Mutations in a nanobody designed against a hydrogenase formation chaperone

The target was a bacterial hydrogenase formation chaperone of the HypC/HybG/HupF family.

Target sequence: MCLAVPYRIISKDKNKAIADVFGVKKEIDIRIIEDVKIDEYVLVHAGFAIQRVSQEEAKETLELLTELCENVE

Starting nanobody, numbered sequentially along its chain: QVKLEESGGGLVQAGRSLRLSCAASEHFSNLILMGWFRQAPGKERESVAVIFIDDDFPSYADSVKGRFTISRDNAKKTLYLQMNSLKPEDTAVYYCAALSKDDLDYFSWGQGTQVTVSS

Folding the sequences together gives this model.
């Protein structure tokens, strides 16, 4: 089982969106999921949003990933 | 531009199965992804299942996970959707779609095939 990093939608234009992932902005394609909204979280594969995740699920995943990164020191 | 032709739709009782096929005009190696989308009357088109060609990675809508399986036959240039345990809410026109490495701006779409599930 692999933890996918949730991307938060910041802005969108047609089939493309700018998403935030750990403070880094990335362009992704949103054409697979209909009507993705600003501030929603999505999972991404090969540059495409493939699944919505709830705010609660995204928060839990981000907290786990943040804990993993903080142990790098 | 890839051309797509769906088949296998029909009228079926709930709980039964159908398999949809989509014949492509090109080898799958020239595609980024293929997939099945559906549109029920009065609703927006939604993704059902997609498969990313290079890593053979499938992704499913939550409403069909465990019931539908996307697969393909590279030699026949054919994409499949095995639809098991069909429910009335699966009633829709099902469309095959593909995104070519040569034209990233547009999905290519088939004509659609009707699936009707009676209770």
């Amino acid at each position: 089982m692999c933890l996918a990093v949730p991307y938060r939608i910041i802005s969108k234009d047609k089939n493309k969106a700018i998403a935030d992932v750990f403070g880094v902005k990335k362009e992704i394609d949103i054409r697979i999921i209909e009507d993705v909204k600003i501030d929603e979280y999505v999972l991404v594969h090969a540059g495409f949003a493939i699944q919505r995740v709830s705010q609660e699920e995204a928060k839990e995943t981000l907290e786990l990933l943040t804990e993993l990164c903080e142990n790098v020191e | 531009q890839v051309k797509l032709e769906e088949s296998g739709g029909g009228l079926v009782q709930a709980g039964r199965s159908l398999r949809l096929s989509c014949a492509a005009s090109e080898h799958f190696s020239n595609l980024i992804l293929m997939g099945w989308f559906r549109q029920a009357p009065g609703k927006e088109r939604e993704s059902v299942a997609v498969i990313f060609i290079d890593d053979d990675f499938p992704s499913y809508a939550d409403s069909v996970k465990g019931r539908f399986t996307i697969s393909r036959d590279n030699a026949k240039k054919t994409l499949y959707l095995q639809m098991n345990s069909l429910k009335p809410e699966d009633t829709a026109v099902y469309y095959c779609a593909a995104l070519s490495k040569d034209d990233l701006d547009y999905f290519s779409w088939g004509q659609g095939t009707q699936v009707t599930v009676s209770s």

All structures were computer models, and every effect on binding was predicted from them rather than measured.

Where the first step changed the binder's L to E at position 33, F to W at position 57 and S to R at position 59, predicted affinity fell sharply. L33, in CDR1, had rested on target F48. In CDR2, F57 had lain against target H45 and I50, and S59 against that same I50. The variant could not be placed reliably. Adding charge and bulk over a largely nonpolar patch may have spoiled the fit, and the starting design remained the reference.

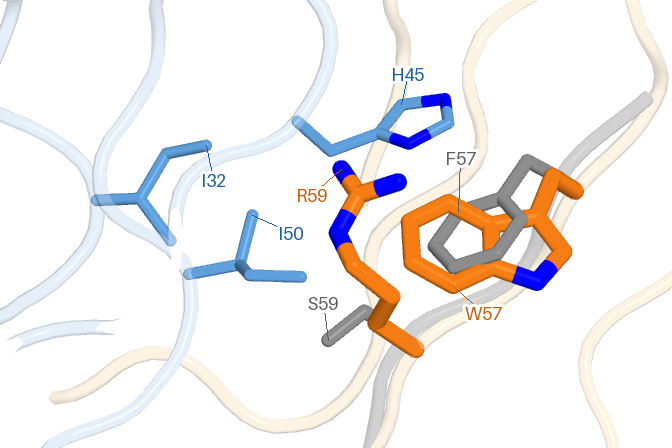
F to W at position 57 and S to R at position 59, overlaid on the reference pose, with old side chains gray, new ones orange and target I32, H45 and I50 blue. Throughout, dashed lines are the polar contacts of just the one model drawn; the text counts only contacts that most of the models share.

The binder carrying L to Y at position 99 and Y to R at position 106, both in CDR3, was predicted to underperform the reference. Y99 kept the leucine's contact with target F48 and added packing and a hydrogen bond to target R31, while binder F107 reached target I32. Position 106 only grazed R31 before and after. The added contacts did not explain the loss, though repulsion between the arginines may have contributed.

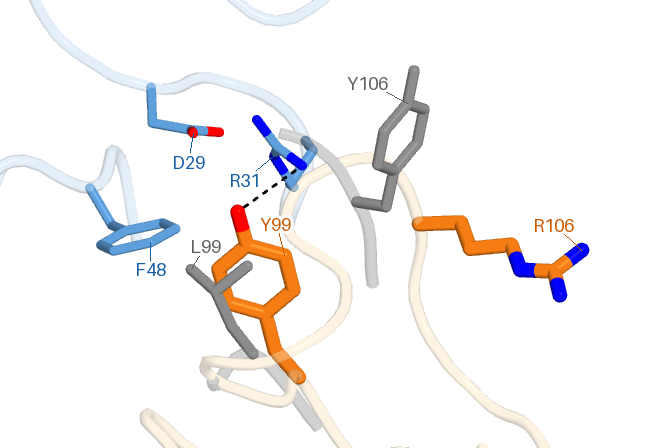
L to Y at position 99 and Y to R at position 106, with target D29, R31 and F48.

Against the target, the form with Y to D at position 106 was predicted to perform better than the reference, and it became the new reference. Like the tyrosine, the aspartate hardly met target R31. Its negative charge may have attracted that arginine without close contact.

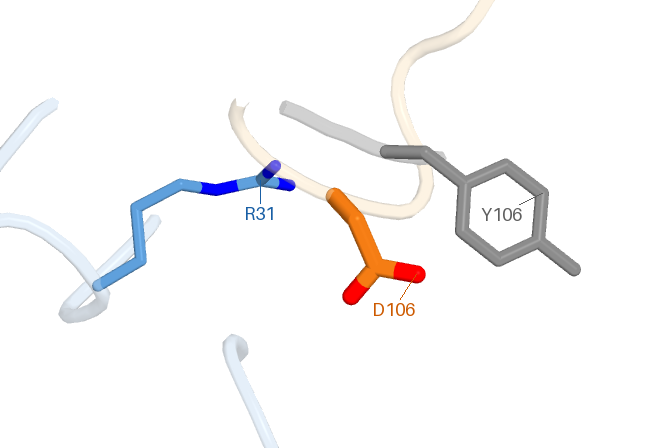
Y to D at position 106, with target R31.

Once F to G at position 57 was made, the binder was expected to grip far more loosely. The phenylalanine had leaned on target H45, and without it no dependable pose emerged. Both the missing ring and the flexibility of glycine could have unsettled CDR2.

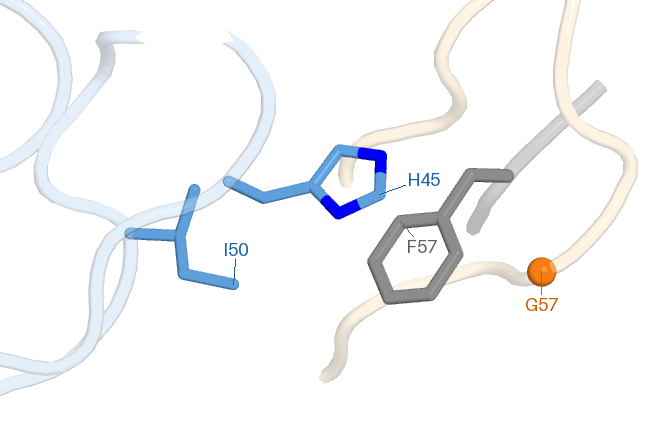
F to G at position 57, with target H45 and I50.

The pairing of F to Y at position 52 with F to H at position 57 was computed to be strongly affinity-reducing. Binder F52, in CDR2, had nestled among target H45, A46, F48 and I50, with F57 also on H45. The variant's placement was uncertain. Both replacements kept a ring but added polarity, which this patch may have tolerated poorly.

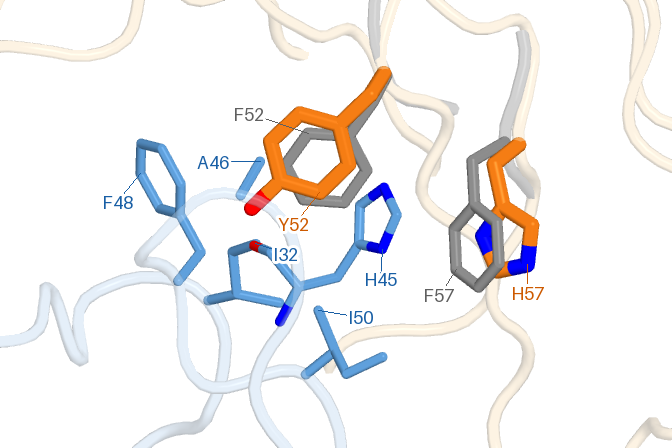
F to Y at position 52 and F to H at position 57, overlaid on the reference pose, with target I32, H45, A46, F48 and I50.

Where D to Q at position 55, L to V at position 99 and L to Q at position 104 were made, modelled affinity dropped steeply. Position 55 traded its hydrogen bond to target H45 for simple packing. The shorter V99 lost the leucine's hold on target R31 and F48, and position 104 lost its backbone hydrogen bond to R31. Binder S59 also left target I50. Any of these losses could have mattered.

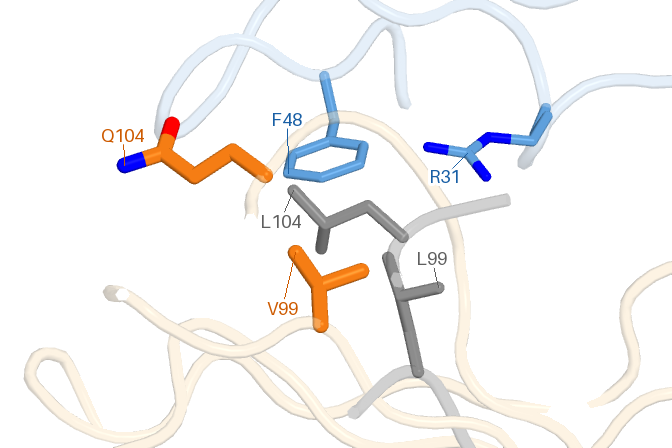
L to V at position 99 and L to Q at position 104, with target R31 and F48.

The binder carrying F to W at position 52, D to L at position 105 and D to Q at position 106 fell far short of the reference in predicted binding. No trustworthy pose was found. Tryptophan may have been too large for the place F52 had filled among target H45, A46, F48 and I50. The other mutations removed negative charges at the fringe of target R31, offering a second explanation.

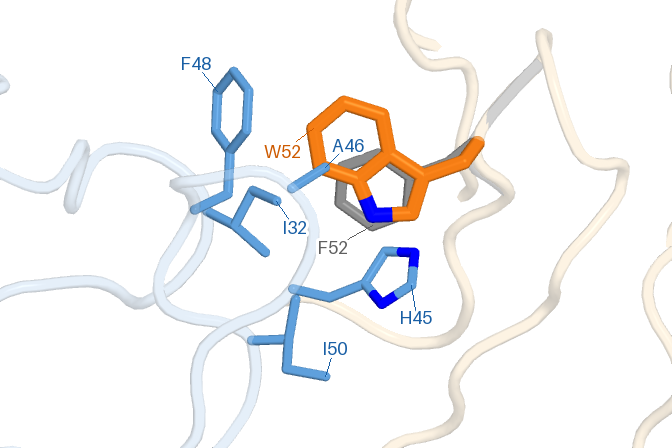
F to W at position 52, overlaid on the reference pose, with target I32, H45, A46, F48 and I50.

Against the target, the form with I to H at position 32 and F to Q at position 52 was predicted to perform far worse. Binder I32, in CDR1, and F52 had both pressed on target F48. The new contacts could not be established, but polar side chains were probably poorer partners for that ring.

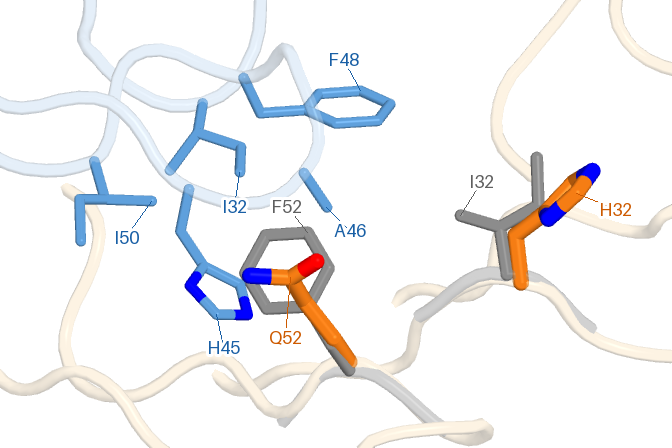
I to H at position 32 and F to Q at position 52, overlaid on the reference pose, with target I32, H45, A46, F48 and I50.

Once F to S at position 57 and F to E at position 107 were made, the modelled grip loosened greatly. Serine still touched target H45, and E107 replaced packing against target R31 with a salt bridge. That ion pair apparently could not repay the loss of aromatic surface, although the step did not separate the mutations.

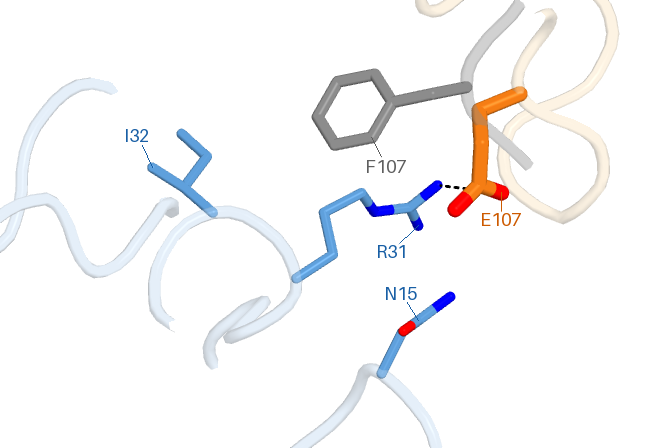
F to E at position 107, with target N15, R31 and I32.

Together, D to E at position 105 and D to L at position 106 were predicted to be affinity-reducing. D105 had only brushed target N15 and R31, whereas E105 made a backbone hydrogen bond to R31. Position 106 stayed at the margin of that arginine but gave up its charge, so the loss fitted the electrostatic reading of the third step.

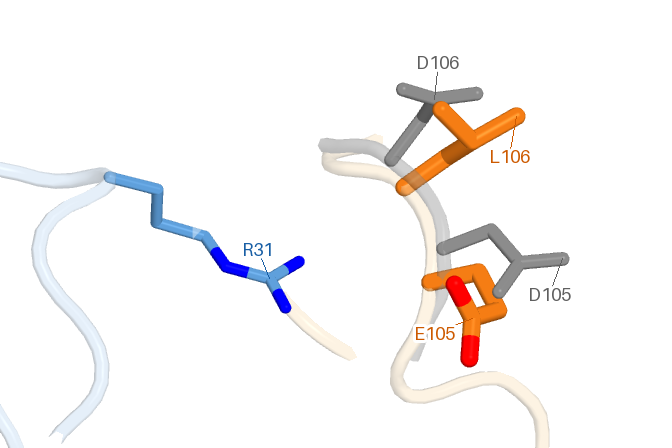
D to E at position 105 and D to L at position 106, with target R31.

Where F to L at position 57 was made alone, computed affinity fell a long way. Leucine met target H45 just as phenylalanine had, so a nonpolar contact was not enough. The breadth and flatness of the phenyl ring probably suited the histidine better.

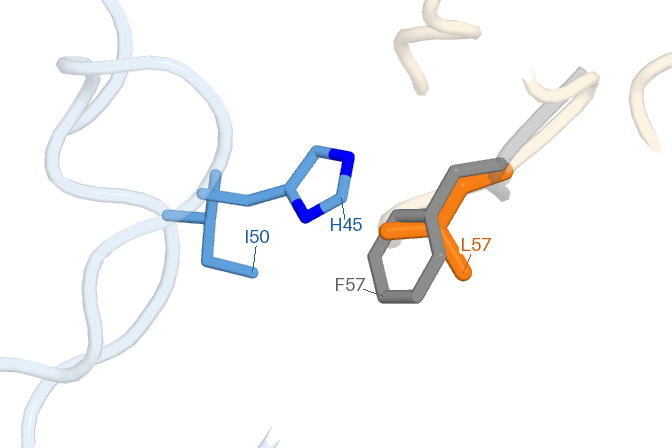
F to L at position 57, with target H45 and I50.

The binder carrying F to L at position 52 and D to I at position 55 was predicted to underperform the reference by a wide margin. Its binding arrangement was unresolved. Leucine offered less surface to the patch around target F48, and the isoleucine side chain could not reproduce the hydrogen bond from D55 to target H45.

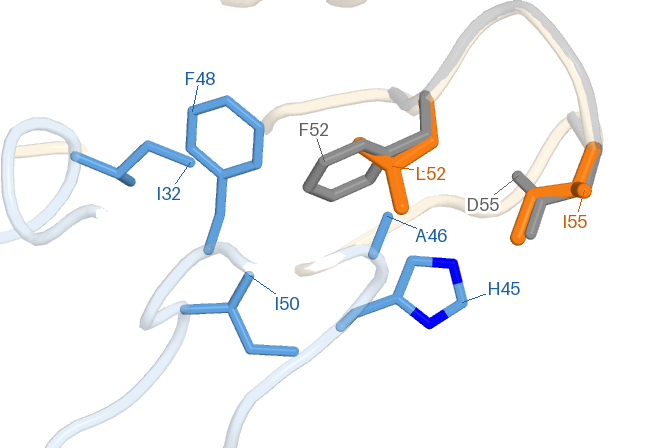
F to L at position 52 and D to I at position 55, overlaid on the reference pose, with target I32, H45, A46, F48 and I50.

Against the target, the form with S to P at position 100, L to E at position 104 and F to P at position 107 was predicted to perform better, and all three mutations were carried forward. Position 100, previously without a stable partner, gained a backbone hydrogen bond to target R31. Position 104 gave up its own and merely skimmed target N15. P107 kept the packing against R31 and extended it to target I32.

The pose also shifted. In the framework, E44 formed a salt bridge with target R52, while S47 hydrogen-bonded to the backbone of target I50 and lay against Q51. Binder L33, V50 and F52 parted from target F48, I32 and A46, respectively. The prolines may have stiffened CDR3 in a useful shape, but no single mutation could be credited.

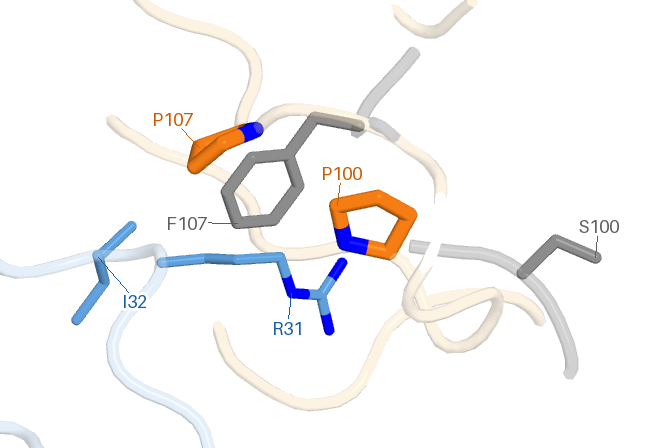
S to P at position 100 and F to P at position 107, with target R31 and I32.

Once F to Y at position 52, F to N at position 57 and K to Y at position 101 were made, the binder was expected to hold far more loosely than the new reference. Y52 kept target F48 but exchanged H45 and I50 for A46. N57 replaced packing against target L3 and H45 with a backbone hydrogen bond to H45, and position 101 lost a faint contact with target R31. The salt bridge from binder R45 to target E34 also disappeared. Poorer coverage of H45 was a plausible cause.

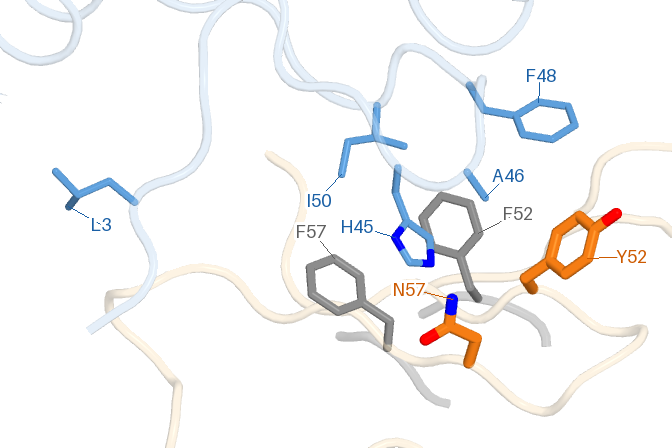
F to Y at position 52 and F to N at position 57, with target L3, H45, A46, F48 and I50.

The combination of L to F at position 33 and D to E at position 105 was computed to be roughly affinity-neutral, and the reference stood. F33 settled against target I32 and I50, which leucine had scarcely reached, and position 105 kept its backbone hydrogen bond to target R31. Binder F57 gained target A4, and binder W109 gained target I32. More contact brought no evident benefit.

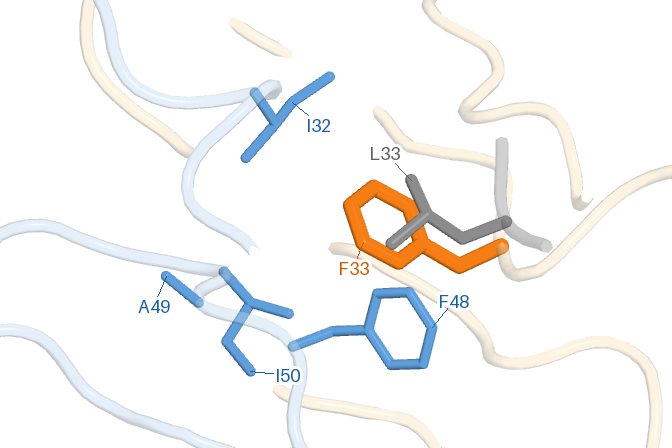
L to F at position 33, with target I32, F48, A49 and I50.

Where I to Y at position 32, F to Y at position 52 and F to S at position 57 were made, predicted affinity sank sharply. Binder Y32 preserved the contact with target F48, but Y52 again left target H45 and I50 for A46. S57 swapped packing against target L3 and H45 for a backbone hydrogen bond to H45, and the salt bridge to target E34 was lost. New hydrogen bonding from binder S47 to target Q51 apparently did not compensate.

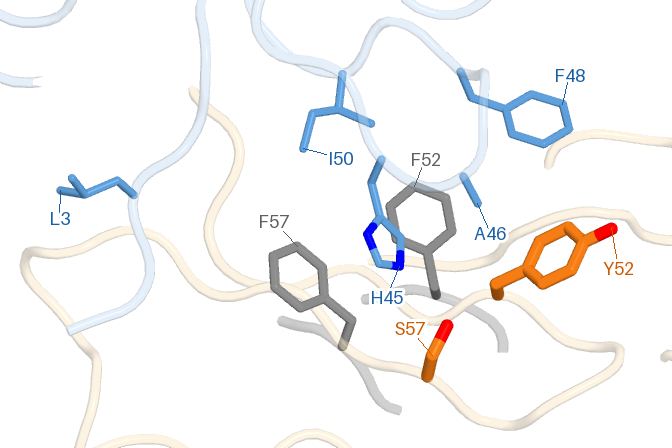
F to Y at position 52 and F to S at position 57, with target L3, H45, A46, F48 and I50.

The binder carrying P to I at position 58 and D to E at position 105 was predicted to outperform the reference, and both mutations were kept. Neither residue at position 58 made lasting contact with the target, and E105 retained the backbone hydrogen bond to target R31. Binder F57 gained target A4, but it had also done so in the neutral step, so the contacts left the improvement unexplained. Removing the neighbouring proline may have let CDR2 settle more comfortably.

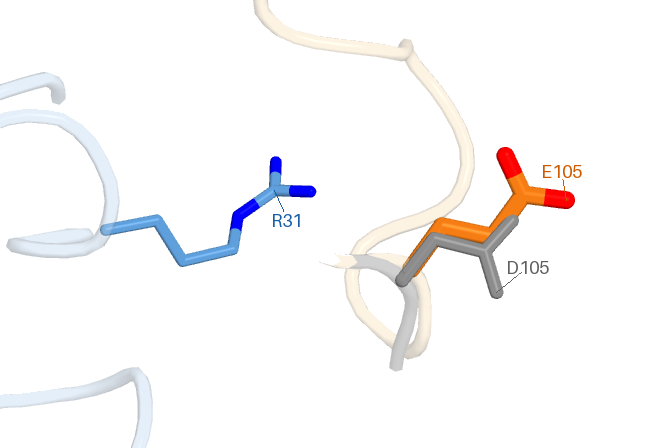
D to E at position 105, with target R31.

This design was the best overall, with predicted binding far better than that of the start. Its new residues were I58, P100, E104, E105, D106 and P107.

Final sequence: QVKLEESGGGLVQAGRSLRLSCAASEHFSNLILMGWFRQAPGKERESVAVIFIDDDFISYADSVKGRFTISRDNAKKTLYLQMNSLKPEDTAVYYCAALPKDDEEDPSWGQGTQVTVSS

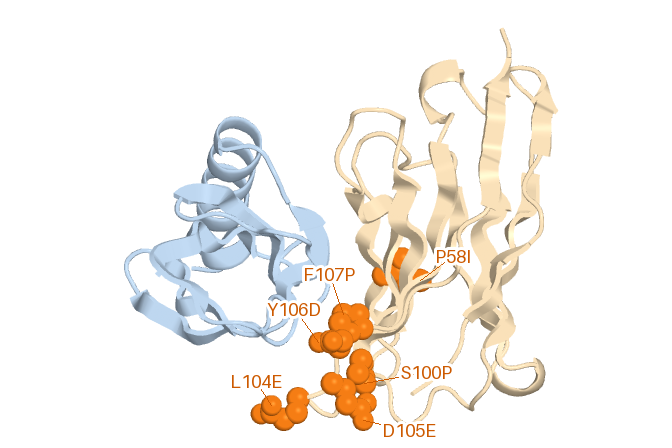
The whole final complex, with the target pale blue, the binder pale orange and side chains that differ from the start as orange spheres.

The predictions favored a binder that covered the target's patch of H45, F48 and I50 with phenylalanines at positions 52 and 57, with D55 hydrogen-bonded to H45. The case for F57 rested on single mutations, whereas F52 was only ever changed alongside other residues. Nonpolar binder residues completed the cover: I32 and L99 on target F48, V50 on target I50, and F37 on target I32. Binder S47 bonded to the target's backbone, and binder E44, R45 and D103 paired with target R52, E34 and K16, respectively.

Around target R31, the predictions favored an acidic CDR3 with aspartate at 106, prolines at 100 and 107, and backbone hydrogen bonds from positions 100, 102 and 105. They disfavored variants with smaller, larger or more polar residues at 52 and 57, and those that gave up D55, L99 or the negative charge at 106, even when a new hydrogen bond appeared in return.